User: The target is an acetyltransferase (GNAT) domain-containing protein from Hyphomicrobiales.

Target sequence: MFAFQPITPDTEGFDALLRASLSENHGMLQRLQENWRNGANRFSRPGETLLGAFDGRSLVGICGRNIDPYTGNPKAGRVRHLYVAPPGRRQGIGRMLVTAIAECAVPFFGHLNARAPEFAFPFYERLGFSRIENDPYVTHRLRLKA

Starting minibinder: NKELENADIIIELQSSKGKAQLPFKMGKSEKELRKDVKKFMKKEGLKPKYAELILRILLRFRGPKVRLSFNLPDDIFIKKKK

Here is the predicted structure of the unmutated complex.
Amino acid sequence: MFAFQPITPDTEGFDALLRASLSENHGMLQRLQENWRNGANRFSRPGETLLGAFDGRSLVGICGRNIDPYTGNPKAGRVRHLYVAPPGRRQGIGRMLVTAIAECAVPFFGHLNARAPEFAFPFYERLGFSRIENDPYVTHRLRLKA
Amino acid sequence: NKELENADIIIELQSSKGKAQLPFKMGKSEKELRKDVKKFMKKEGLKPKYAELILRILLRFRGPKVRLSFNLPDDIFIKKKK
């Protein structure tokens, strides 16, 4: 059974997920934890969330949603910090995380921006995100249906 | 609660005004799931305008047993009369 629910960096299993991400040379969970602890990003504004994916009791994936800090538009959201540990891969957990982030964003945002690495472009595009070119902060955008 | 125990998908909705759990069984048509969504939302006192949101979530998560928990705006709950 999978569960998808709000978490924080203090949630049991987060440190193990952080260690897995660092062993793959990904620093995004370390930055997430730092920004949470110092107050720079507590995912606390309306429409913000940090979502965890659980396989049974084990935290195996994470994805966040913020009001987009690179725009002055409070109706613009941003998908951030997507990571799925190896035990959770090949089970579609990344797809389920971003799907949950996007569908539950509808009451709060008109669209979601993402800055994806090139290897993840097909992943976001299969989920309905459109490619945005020539933008330093956005590679992909999803328009949200009301 | 037997409906929750037997559900394939549980959607938990919460805000500062309340919390609701919506149990669904899969293997149903979109038309049947839409009927179930409307039924459970009425039972839990949720505004109908969110029914399409819930149905889209169900159609996107057709698979093994899943629990989904979301924070939503307070206006999802129908205001109680005095």

Advisor: All structures and outcomes here are a model's predictions, not measurements, and real binding may differ.

User: The first step changes the binder's M to I at position 26, N to I at 71 and F to K at 77. What happens?

Advisor: Predicted binding is weaker, so the starting design remains the incumbent. Loop positions 26 and 77 make no lasting target contact before or after. In strand 3, N71 grazes the target's P6 and F108, and I71 only F108. That small difference hardly explains the loss.

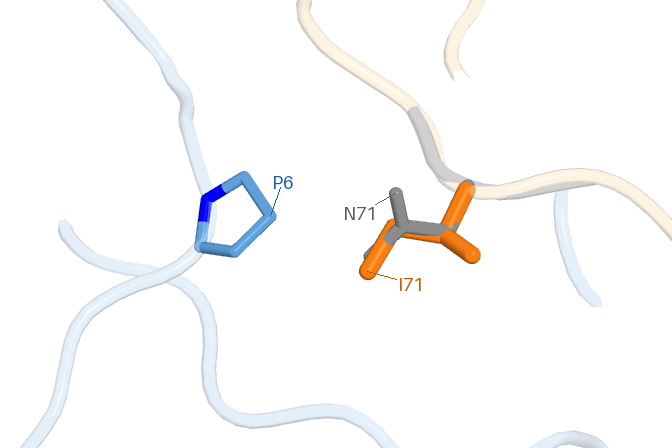
N to I at position 71 beside target P6, with the old side chain gray, the new one orange and the target blue. Dashes in these pictures mark polar contacts in a single prediction; a bond that most other predictions lack is treated as absent in the text.

User: What about Y to F at position 50, I to M at 57 and S to E at 69?

Advisor: Computed binding goes down sharply. In helix 3, Y50 rests against target P107 and F50 loses that contact, while M57 keeps target E103 and adds C104. E69 retains the strand's backbone hydrogen bond to target F4 and its contact with Q5. The lost tyrosine contact may matter, but no change is isolated.

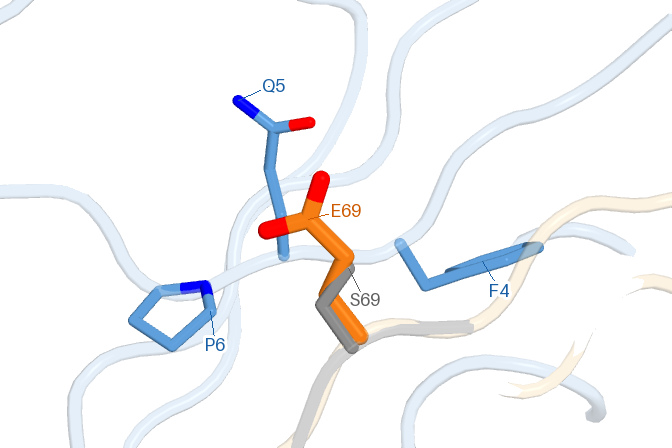
S to E at position 69, with target F4, Q5 and P6.

User: And L to E at position 68?

Advisor: Predicted affinity is far lower. L68, in strand 3, lies against target F4, and with glutamate the model cannot place the binder reliably. A charge probably fits badly where leucine covers an aromatic ring.

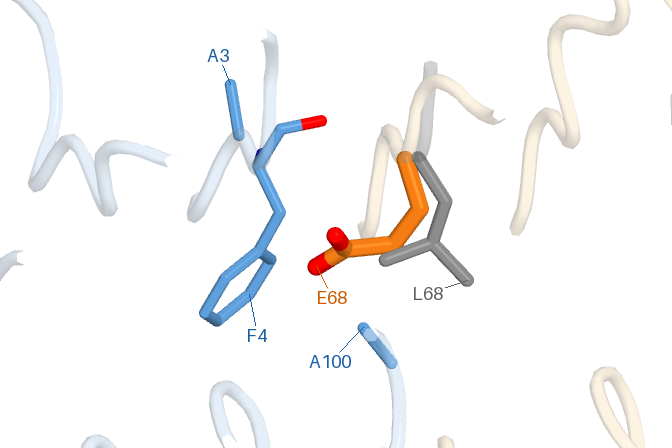
L to E at position 68, overlaid on the incumbent's pose, with target A3, F4 and A100.

User: Next come F to Y at position 61, S to I at 69 and F to Y at 70.

Advisor: This step is predicted to impair binding severely. In helix 3, F61 covers the target's M96, T99 and A100, whereas Y61 only brushes M96. I69 adds target P6, and Y70 stays on target A100 and C104. Binder R60 and K65 lose their packing against target T99 and M1, respectively. Added hydroxyls may suit this mostly nonpolar surface poorly, though the blame cannot be divided.

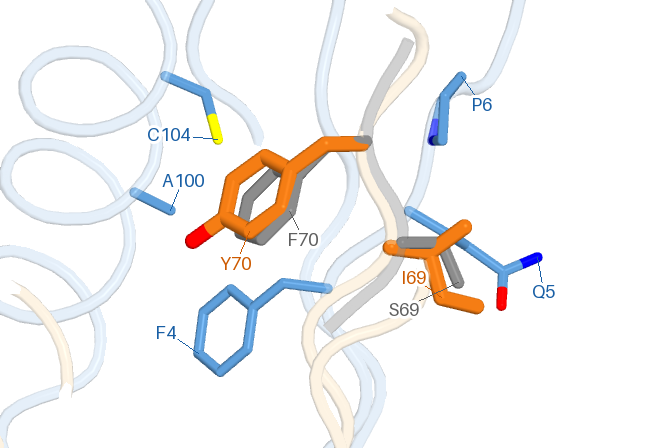
S to I at position 69 and F to Y at 70, with target F4, Q5, P6, A100 and C104.

User: How does L to R at position 53 fare?

Advisor: Predicted binding is reduced. From helix 3, L53 skims target E103, V106 and P107, and arginine presses more fully against them. The contacts alone don't explain the drop; confining a long, charged side chain may cost more than the packing returns.

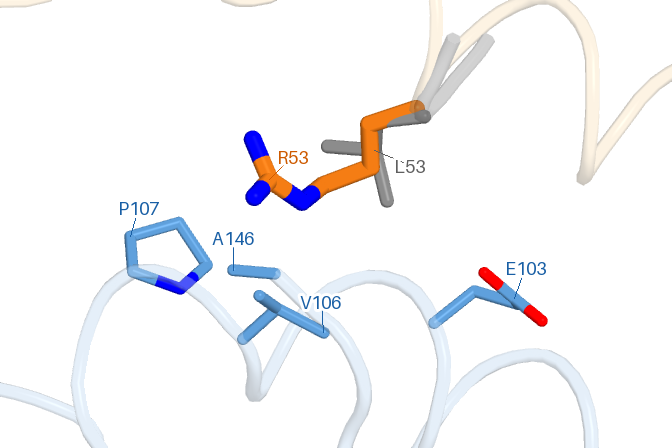
L to R at position 53, with target E103, V106, P107 and A146.

User: And R to Y at position 56, on the same helix?

Advisor: Predicted binding is much weaker. R56 forms a salt bridge with target E103, which neutral tyrosine cannot replace, and the variant has no dependable docking position. The charge pair likely helps anchor the helix.

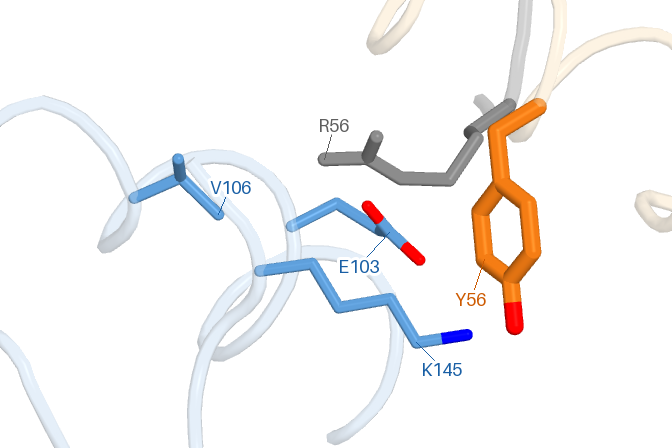
R to Y at position 56, overlaid on the incumbent's pose, with target E103, V106 and K145.

User: What about R to K at position 60 with N to K at 71?

Advisor: Computed binding goes up, making this the incumbent. In helix 3, K60 gives up arginine's hydrogen bond to target T99 but still lies against it, keeps the salt bridge to E103 and now packs there too. K71 settles on target P6, which asparagine only grazes, while binder F70 loses target A100. Either lysine could supply the gain.

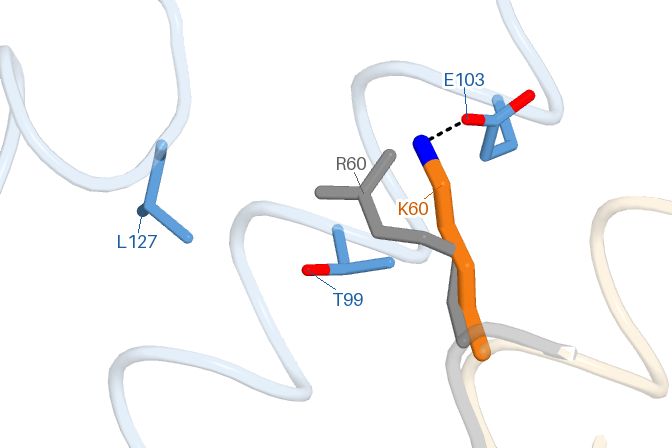
R to K at position 60, with target T99, E103 and L127.

User: From there, what do K to R at position 65 and S to V at 69 do?

Advisor: Predicted binding is essentially unchanged, and the incumbent stays. Loop residue R65 touches target M1 and bonds to the backbone of F2, as lysine does. V69 adds target P6 and binder F70 regains target A100, without a clear benefit.

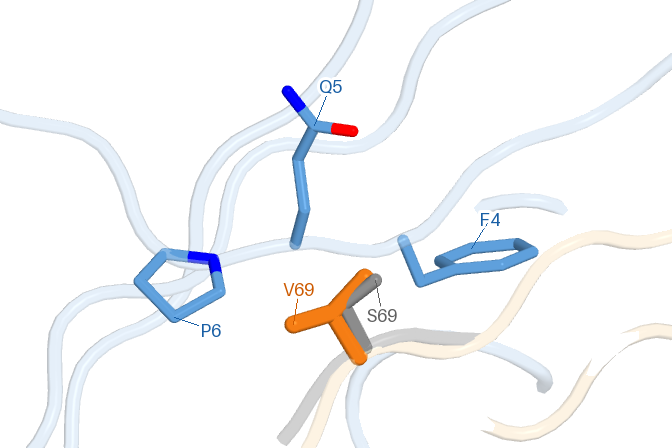
S to V at position 69, with target F4, Q5 and P6.

User: Suppose K to R at position 65 and S to V at 69 come with S to G at 16.

Advisor: Predicted affinity is about level, so none is kept. Loop position 16 has no stable target contact with either residue. V69 again reaches target P6, while R65 holds the backbone bond to target F2 without packing against M1.

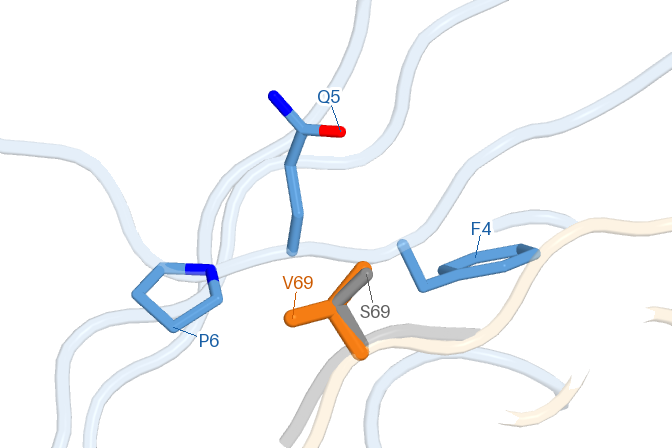
S to V at position 69, beside target F4, Q5 and P6.

User: What does L to M at position 72 do?

Advisor: It is predicted to improve binding and joins the incumbent. This loop leucine leans on target P107, while methionine only brushes P107 and F108. Nearby, binder F70 regains target A100, and K71 gains hydrogen bonds to the backbones of target F43 and E48. The benefit may be indirect, with flexible methionine letting its neighbours settle.

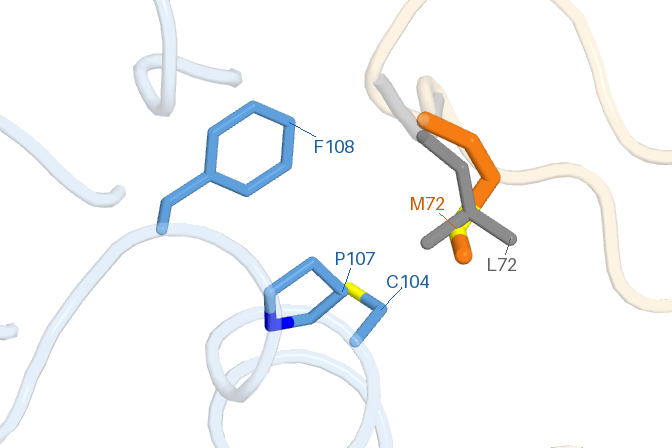
L to M at position 72, with target C104, P107 and F108.

User: Next are K to W at position 65 and L to S at 68.

Advisor: Computed binding goes down steeply. W65 spreads across target F2, A3, F4, A53 and M96, and the backbone bond to F2 passes to binder P64. S68 still touches target F4 and bonds to its backbone, but binder V66 loses F4 and helix 3 alters its contacts. Losing leucine's nonpolar bulk is a plausible cause, as with E68, though tryptophan may also displace the strand.

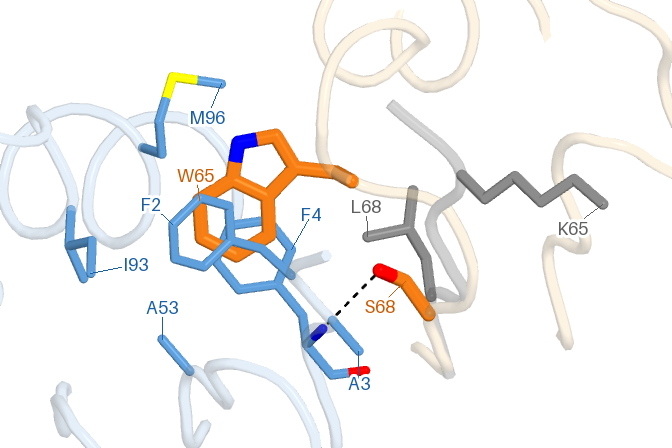
K to W at position 65 and L to S at 68, with the old binder overlaid on the new pose and target F2, A3, F4, A53, I93 and M96.

User: And I to L at position 57 with K to E at 71?

Advisor: Predicted binding hardly moves, and neither is carried forward. L57 keeps target E103 and adds C104. E71 drops lysine's contacts with target F43, E48 and T49 and just grazes F108. Either those contacts count for little, or gains elsewhere, such as binder F61 reaching target F4, offset their loss.

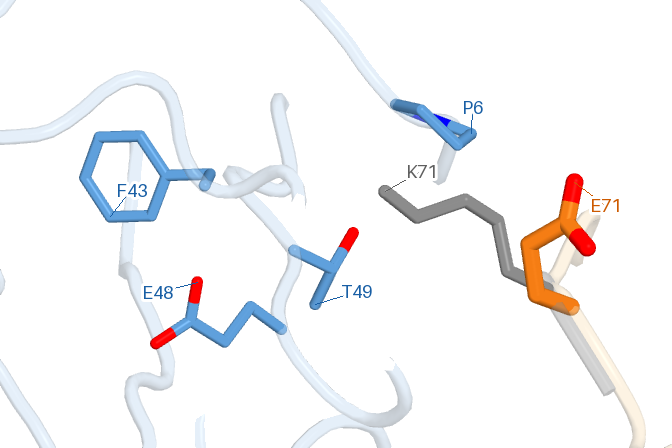
K to E at position 71, with target P6, F43, E48 and T49.

User: How about L to V at position 53, F to Y at 61 and R to K at 67?

Advisor: Computed binding stays about the same, leaving the incumbent in place. V53 trades target P107 for E103 and C104 while keeping V106. Y61 retains only target M96. K67 loses target A3 but preserves the backbone bonds to F2 and F4, which need no particular side chain. Tyrosine at 61 is therefore tolerable in this company, which casts some suspicion on Y70 in the earlier combination.

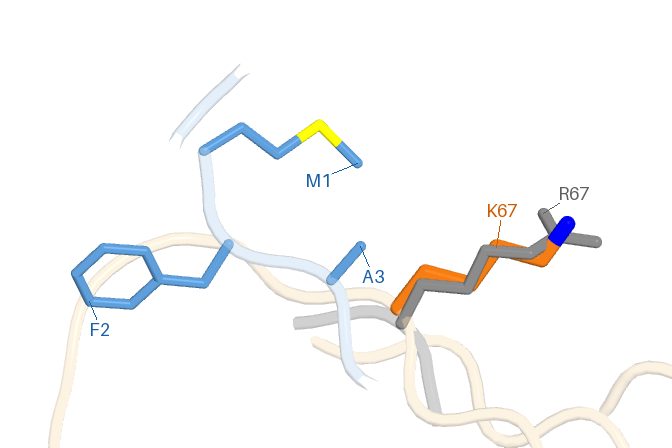
R to K at position 67, with target M1, F2 and A3.

User: What happens with I to F at position 57?

Advisor: Predicted affinity is lower. F57 keeps target E103 and reaches A100, but binder F61 loses A100, and K71 loses its bond to target F43. The larger ring may crowd F61, one helical turn away.

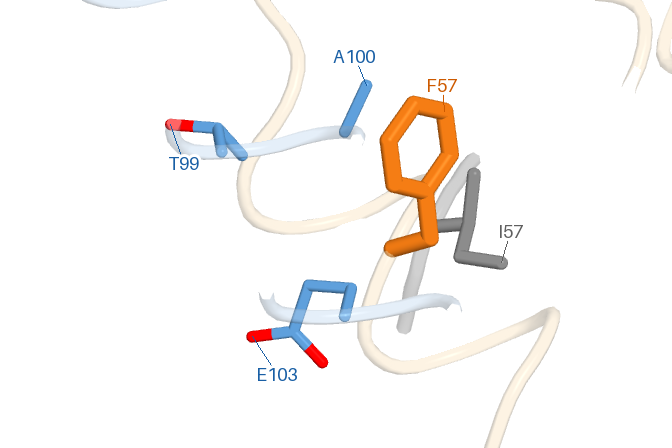
I to F at position 57, with target T99, A100 and E103.

User: And K to R at position 65 by itself?

Advisor: Predicted binding is effectively unchanged, so lysine stays. Arginine keeps the backbone bond to target F2 and adds contact with M1, and binder R67 gains a hydrogen bond to target Q5. These additions seem to be worth little.

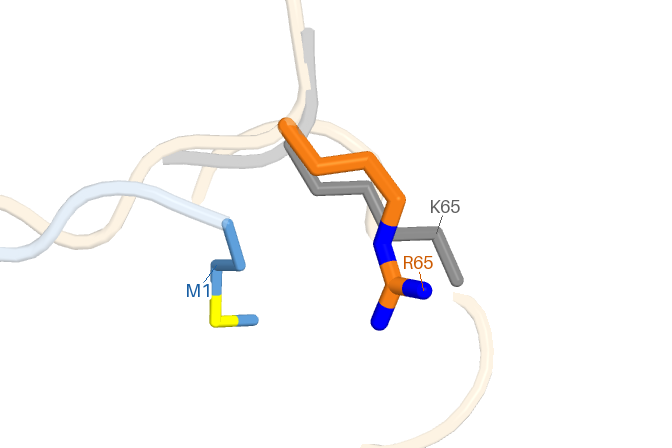
K to R at position 65, with target M1.

User: What about K to P at position 60 and F to Q at 61?

Advisor: Predicted binding is greatly reduced, and the model finds no convincing arrangement for the complex. The changes remove K60's salt bridge to target E103 and the ring covering target M96, T99 and A100. Proline may also distort helix 3, and polar glutamine is probably a poor match for that patch.

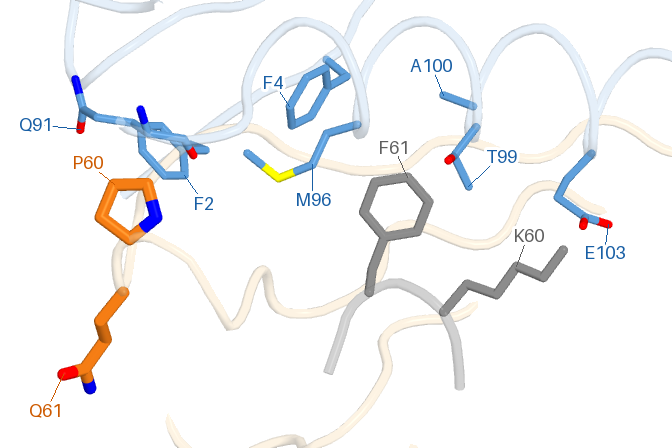
K to P at position 60 and F to Q at 61, overlaid on the incumbent's pose, with target residues including M96, T99, A100 and E103.

User: Now M to N at position 26, K to R at 65 and S to V at 69?

Advisor: Predicted affinity is higher, and all three enter the incumbent. R65 adds target M1, V69 adds target P6 and binder P64 meets target F2, though K71 loses its bond to target F43. N26, like methionine, has no lasting target contact. The changes at 65 and 69 are neutral together before M72 arrives, so the gain may depend on N26 or on that new setting; the contacts don't settle it.

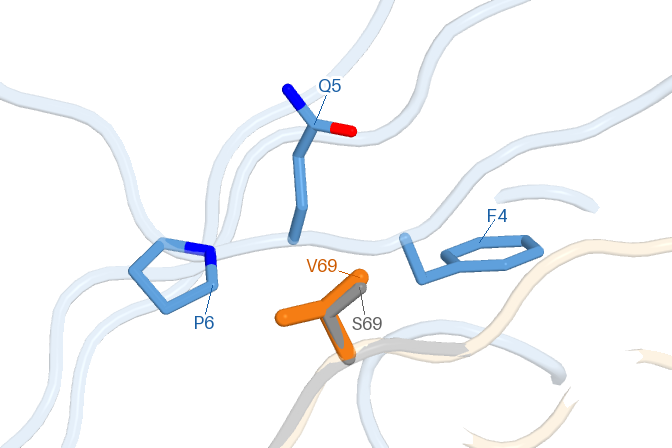
S to V at position 69, alongside target F4, Q5 and P6.

User: How does K to L at position 71 compare?

Advisor: Computed binding holds roughly steady, and lysine is retained. Both side chains lie against target P6, suggesting that a hydrocarbon surface suffices and the charge is dispensable.

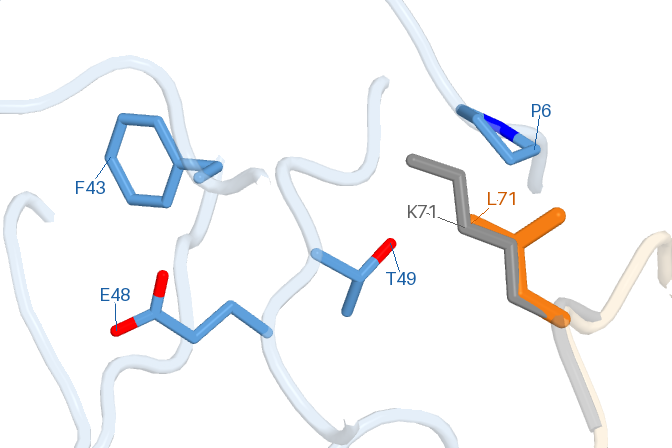
K to L at position 71, with target P6, F43, E48 and T49.

User: And N to D at position 1?

Advisor: Predicted affinity is much the same, so the incumbent stands. Neither residue at this tip of the binder engages the target consistently, so the new charge presumably has no partner there.

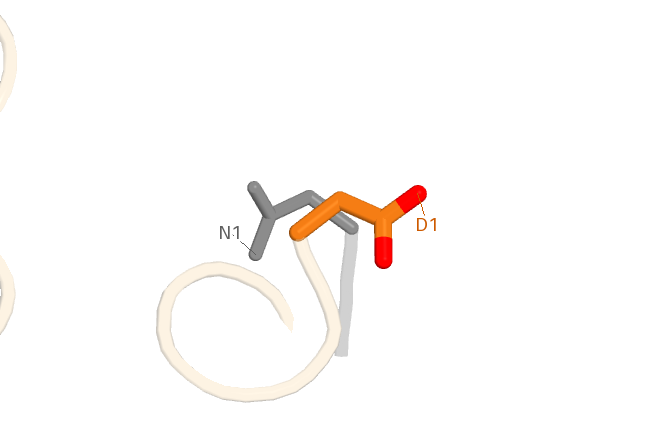
N to D at position 1, with no target residue near enough to draw.

User: Which design is best overall?

Advisor: The incumbent, whose predicted binding is far stronger than the starting design's. It carries M to N at position 26, R to K at 60, K to R at 65, S to V at 69, N to K at 71 and L to M at 72, and its interface is modelled with confidence.

Final sequence: NKELENADIIIELQSSKGKAQLPFKNGKSEKELRKDVKKFMKKEGLKPKYAELILRILLKFRGPRVRLVFKMPDDIFIKKKK

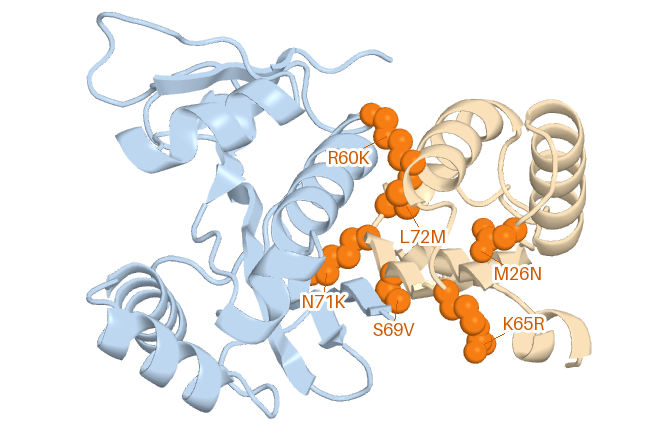
The whole final complex, with the target pale blue, the binder pale orange and side chains that differ from the start as orange spheres.

User: What does this target want from a binder?

Advisor: The predictions favor a strand paired with the target's F2 to F4 through the backbones of binder positions 65, 67 and 69. Nonpolar side chains support it: V66 and L68 on target F4, V69 on Q5 and P6, and F70 on A100 and C104. Position 71 tolerates varied chemistry, and methionine is preferred to leucine at 72.

Alongside, they favor a helix offering positive charges, R56 and K60, to target E103, with an aromatic ring at 61 over target M96. Binder Y50, L53 and P73 gather around target P107. Moderate aliphatic side chains suit 53 and 57.

They disfavor polar or charged residues at 68, tyrosine at 56, arginine at 53, phenylalanine at 57, and proline at 60 combined with glutamine at 61. A larger side chain that touches more of the target does not by itself bring stronger predicted binding.